# Tuning a nanobody against arsenate reductase

The nanobody covers a largely helical surface of arsenate reductase (glutaredoxin), where nonpolar side chains lie among charged ones beside a loop. All binding effects and structures described here are predicted by computation, not measured in a laboratory.

Target sequence: MKTVLFACVHNAGRSQMAAAWFNAMSDPSKARAISAGTQPGPGVHPEVLVTMAEVGIDLSSAKPQRLTDDLARQAMLLVTMGCGEVCPVVPGLRREDWPLEDPKGKPVERVRQIRDAVRARVAELVSREGWAAALTGDAG

Starting nanobody: QLQLVESGGGLVQAGGSMRLSCAASGSTGKLLMGWHRQAPGKQRELVAAILGEVELLDDSVKGRFTISRDNTKNTVYLQMNSLKVEDTAVYYCARTGRDLLSEMYWGQGTQVTVSS

Numbering runs sequentially along each chain, following no antibody scheme. At the start, the binding loops CDR1 and CDR2 cover the target helix from P46 to E54, CDR3 meets target W21, and the framework and CDR2 touch target V108. Each step changes the working design, the best sequence so far.

## Step 1: L32T

Problem: What happens when this CDR1 leucine becomes a smaller, more polar threonine?

Solution: Predicted binding is sharply reduced, so leucine stays. Binder L32 rests on target V50, A53 and E54, whereas the variant cannot be placed reliably. Threonine probably fits this patch less closely.

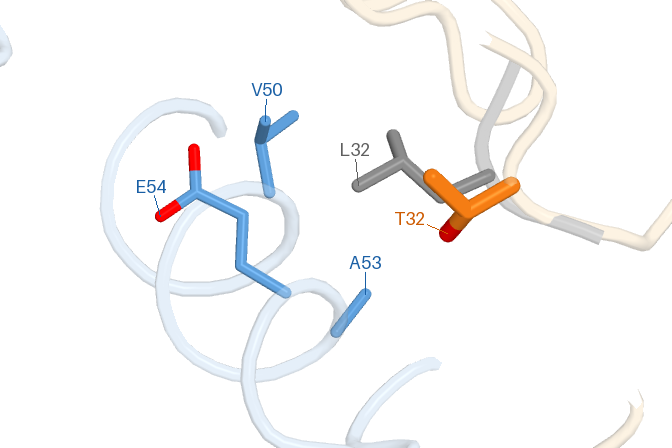
L32T beside target V50, A53 and E54, with the old side chain gray, the new one orange and target residues blue. Only one of the repeated predictions is pictured each time, with dashes for its possible hydrogen bonds; the text counts only contacts that most of the models share.

## Step 2: V54L

Problem: How does lengthening this CDR2 valine to leucine affect the design?

Solution: It ranks far lower, and valine is retained. Binder V54 sits against target P46 and L49, but with leucine the model finds no convincing arrangement. Both residues are nonpolar, which points to size or shape.

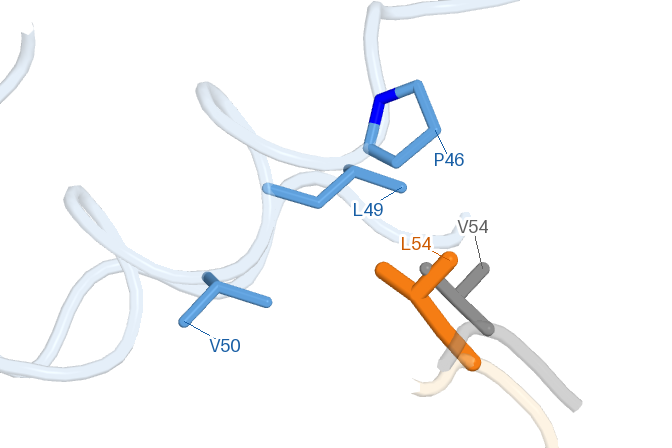
V54L near target P46, L49 and V50.

## Step 3: V54Y

Problem: What does an aromatic tyrosine do at the same position?

Solution: The variant is much less likely to bind, by the model, and is dropped. Valine's contacts with target P46 and L49 give way to an uncertain placement, perhaps because the ring needs too much room.

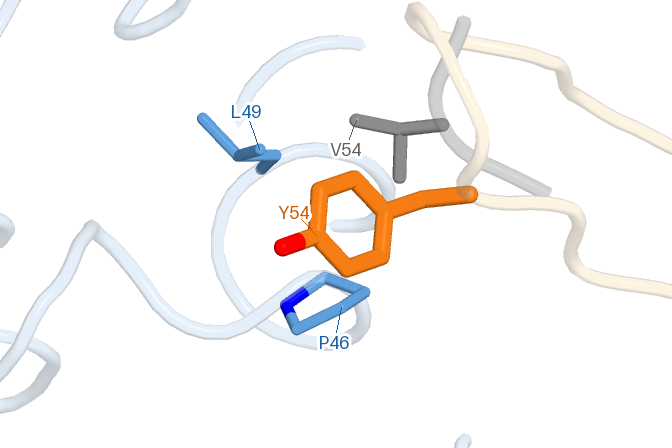
V54Y with target P46 and L49.

## Step 4: L56R

Problem: How does a positively charged arginine fare in place of this CDR2 leucine?

Solution: It ranks far lower, so leucine remains. Binder L56 lies against target E47, V50 and V108. Arginine could in principle pair with the glutamate, yet no dependable complex emerges, suggesting that leucine's nonpolar fit matters more.

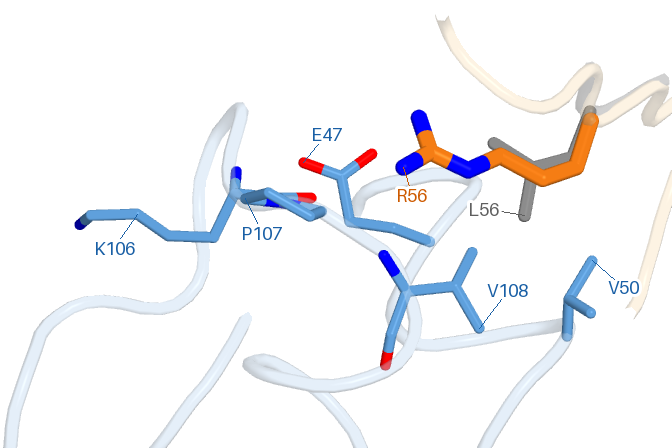
L56R overlaid on the earlier design's pose, near target E47, V50 and V108.

## Step 5: L51S

Problem: What follows from shortening this CDR2 leucine to serine?

Solution: Predicted binding is greatly reduced, and the change is discarded. Binder L51 touches target L49, while the serine variant has no clear docking position. A small hydroxyl side chain probably supplies too little nonpolar surface.

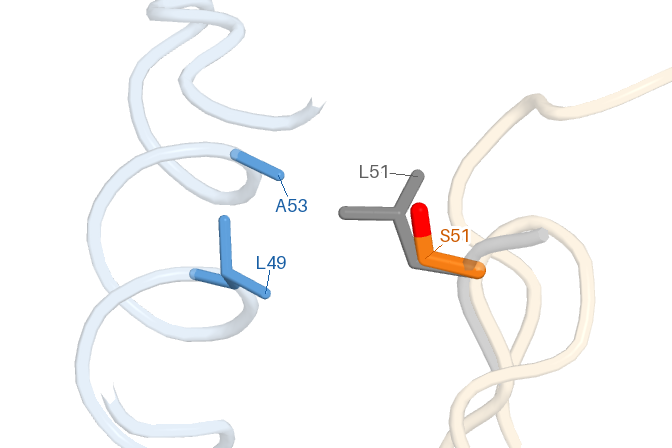
L51S overlaid on the earlier design's pose, beside target L49 and A53.

## Step 6: L100I

Problem: Does exchanging this CDR3 leucine for its isomer, isoleucine, matter?

Solution: Predicted binding is improved, and L100I enters the working design. Leucine contacts target W21, whereas isoleucine lies against target I57. Neighboring binder L101 also gains packing against target V55 and R119, so moving the branch point may help the loop settle.

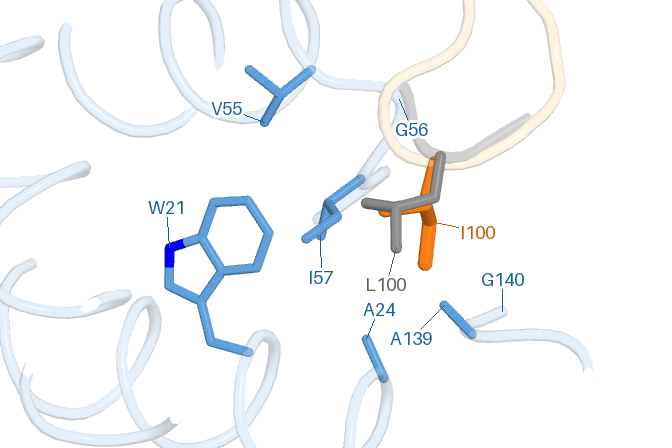
L100I among target W21, A24, V55 and I57.

## Step 7: L56M

Problem: What is the effect of methionine, another nonpolar residue, at this CDR2 position?

Solution: The design ranks far lower, and leucine is kept. Its contacts with target E47, V50 and V108 have no reliable counterpart in the variant. Methionine is flexible and unbranched, so the site seems to depend on shape as well as hydrophobicity.

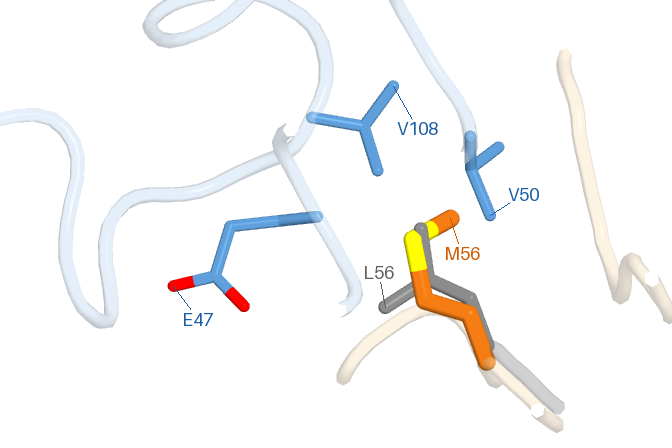
L56M beside target E47, V50 and V108.

## Step 8: I100W

Problem: How does CDR3 respond when its new isoleucine becomes tryptophan?

Solution: Predicted binding is reduced, so isoleucine stays. Packing against target I57 is replaced by a glancing touch on G56. Binder L101 also loses its packing against target V55 and R119 and its backbone hydrogen bond to V55. The bulky ring probably displaces the loop.

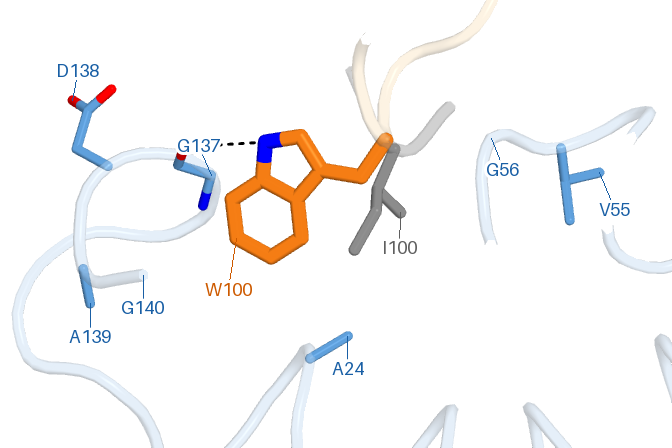
I100W near target A24, V55 and G56.

## Step 9: L32Y

Problem: What if the CDR1 leucine becomes a larger tyrosine?

Solution: By the model, binding is much less likely, and the change is set aside. Leucine's fit against target V50, A53 and E54 gives way to an ill-defined complex. Together with threonine, this suggests a preference for a medium-sized nonpolar residue.

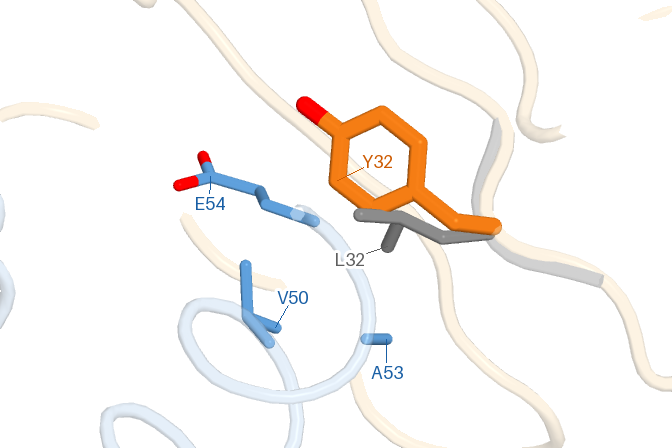
L32Y overlaid on the earlier design's pose, with target V50, A53 and E54.

## Step 10: L56R

Problem: How does this CDR2 arginine fare now that the working design carries L100I?

Solution: It again ranks far lower and is dropped. Leucine contacts target E47, V50 and V108, while the arginine variant still cannot be docked with confidence. The altered CDR3 apparently does not compensate.

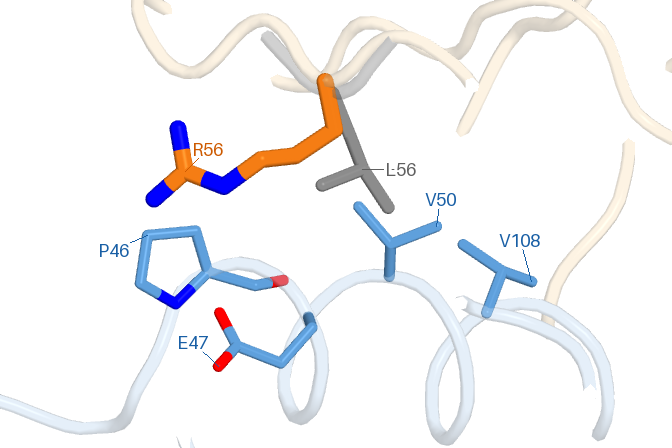
L56R overlaid on the earlier design's pose, near target P46, E47, V50 and V108.

## Step 11: V54F

Problem: What does phenylalanine, a ring without tyrosine's hydroxyl, do at this CDR2 site?

Solution: Predicted binding is strongly reduced, so valine stays against target P46 and L49. The variant's placement is uncertain. All three larger replacements fare similarly, consistent with limited space.

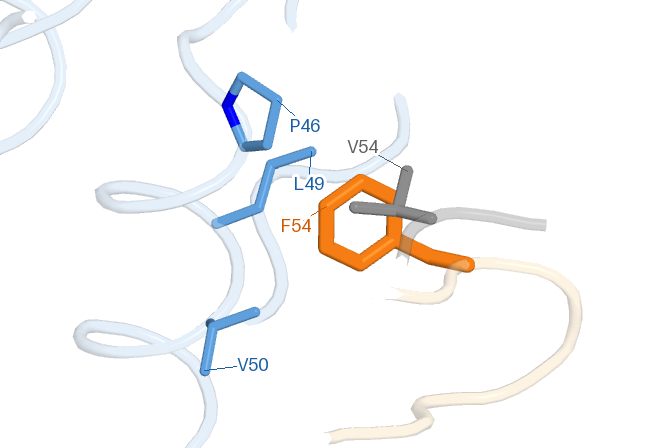
V54F beside target P46, L49 and V50.

## Step 12: L56N

Problem: What happens when this CDR2 leucine becomes a neutral, polar asparagine?

Solution: The variant ranks far lower and is discarded. No trustworthy arrangement replaces leucine's contacts with target E47, V50 and V108. Asparagine has a similar outline, but its amide is probably a poor partner for the two valines.

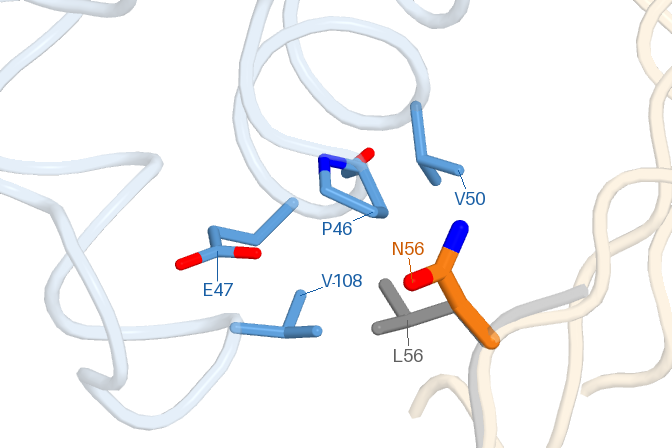
L56N overlaid on the earlier design's pose, with target P46, E47, V50 and V108.

## Step 13: L101F

Problem: How does phenylalanine compare with leucine at this CDR3 position?

Solution: The model finds it less likely to bind, so leucine remains. Binder L101 nestles against target W21, V55 and R119 and shares a backbone hydrogen bond with V55. Phenylalanine holds no lasting contact, perhaps because its rigid ring keeps the backbone from approaching.

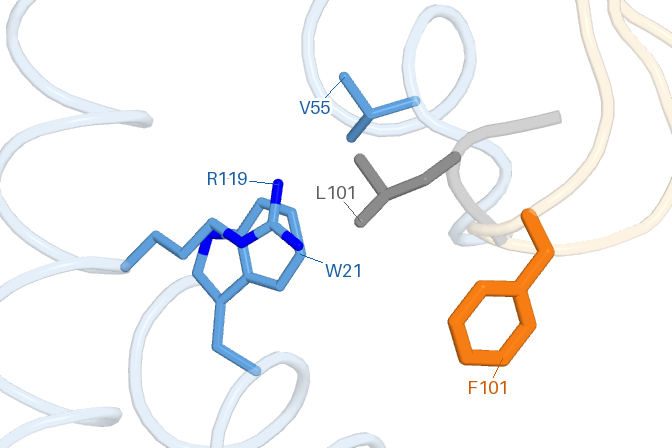
L101F near target W21, V55 and R119.

## Step 14: D99R

Problem: What comes of reversing a CDR3 charge, from aspartate to arginine?

Solution: The design ranks higher, and D99R is carried forward. Both residues only graze target V55 and G56, so the contacts do not explain the gain. Longer-range electrostatics is one possibility.

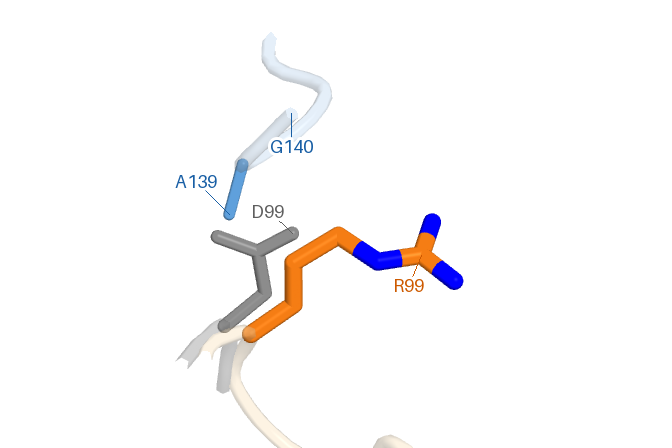
D99R with target A139 and G140.

## Step 15: G97P

Problem: What happens when a flexible CDR3 glycine becomes a rigid proline?

Solution: Predicted binding is improved, and G97P joins the working design. Glycine has no persistent contact, whereas proline rests on target E54, and binder T96 gains contacts with target A53 and E54. Meanwhile, binder L32 leaves target E54, and binder L51 shifts from target L49 and A53 to S60. Proline may both add packing and hold the loop in a suitable shape.

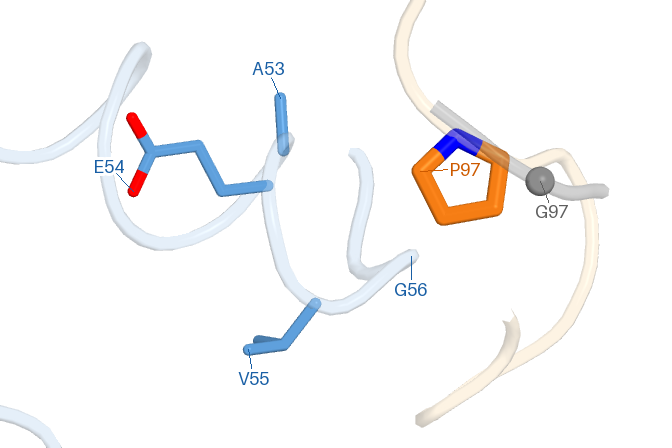
G97P beside target A53, E54, V55 and G56.

## Step 16: G52K

Problem: What does replacing this CDR2 glycine with a long, charged lysine do?

Solution: Predicted binding is essentially unchanged, so glycine stays. It makes no consistent contact, while lysine touches target S60 and hydrogen-bonds to it. The cost of restraining and partly desolvating lysine may offset that bond.

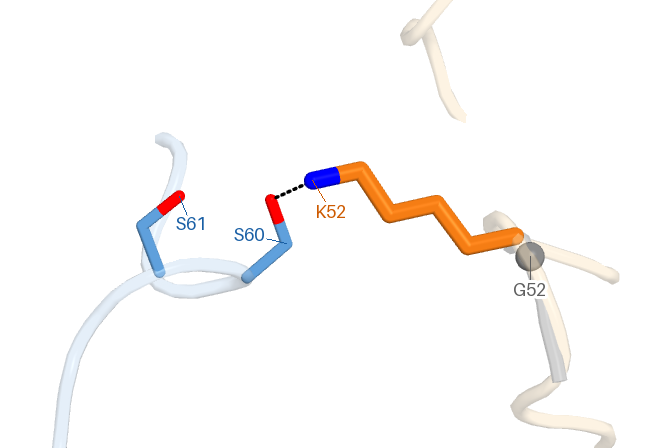
G52K near target S60 and S61.

## Step 17: R98K

Problem: Does it matter whether arginine or lysine carries this CDR3 charge?

Solution: The two rank about the same, and arginine is retained. Each merely brushes target G56, so the interface probably depends little on the difference.

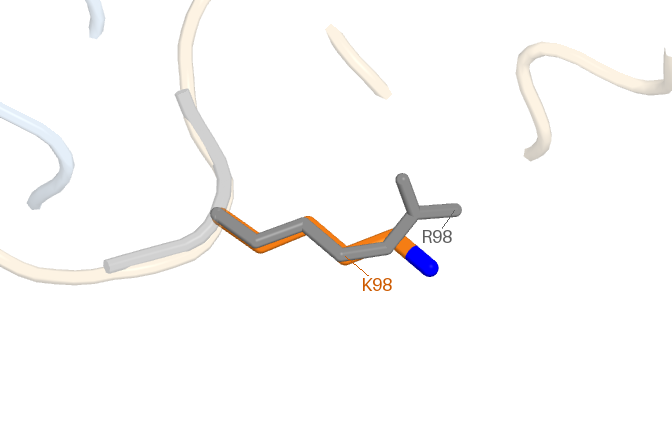
R98K, with no target residue close enough to be drawn.

## The resulting design: G97P, D99R and L100I

The best design overall is: QLQLVESGGGLVQAGGSMRLSCAASGSTGKLLMGWHRQAPGKQRELVAAILGEVELLDDSVKGRFTISRDNTKNTVYLQMNSLKVEDTAVYYCARTPRRILSEMYWGQGTQVTVSS

It ranks far higher than the starting nanobody, and its interface is predicted with confidence.

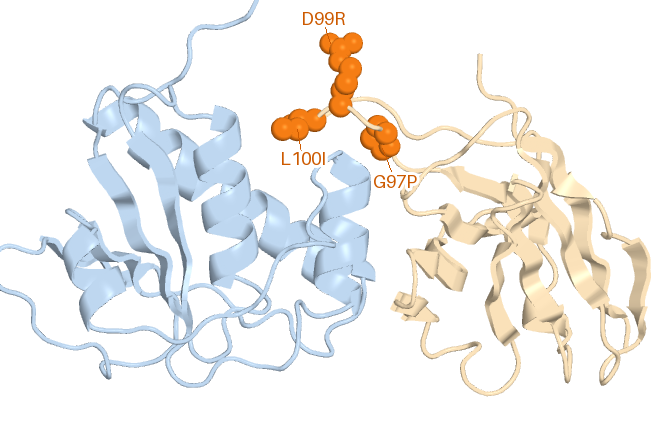
The whole final complex, with the target pale blue, the binder pale orange and side chains that differ from the start as orange spheres.

## What this target wants from a binder

Along the target helix, the predictions favor closely fitting nonpolar side chains: binder L32 on target V50 and A53, a small V54 on P46 and L49, and a branched L56 on E47 and V50. Leucine is also preferred to serine at binder position 51, though that comparison precedes its shift to target S60. Binder L46, A49, T96 and M104 add contacts, but their alternatives are untested.

In CDR3, the predictions favor proline at 97 against target E54, isoleucine at 100 against A24 and I57, and leucine at 101 against W21, V55 and R119, with its backbone hydrogen bond to V55 intact. Arginine outranks aspartate at binder position 99 despite scant contact.

The predictions argue against aromatic rings at binder positions 32, 54, 100 and 101, and against polar or charged replacements for the leucines at 32, 51 and 56. Even V54L and L56M sharply reduce predicted binding, so this surface appears to need the matching shape as well as nonpolar chemistry.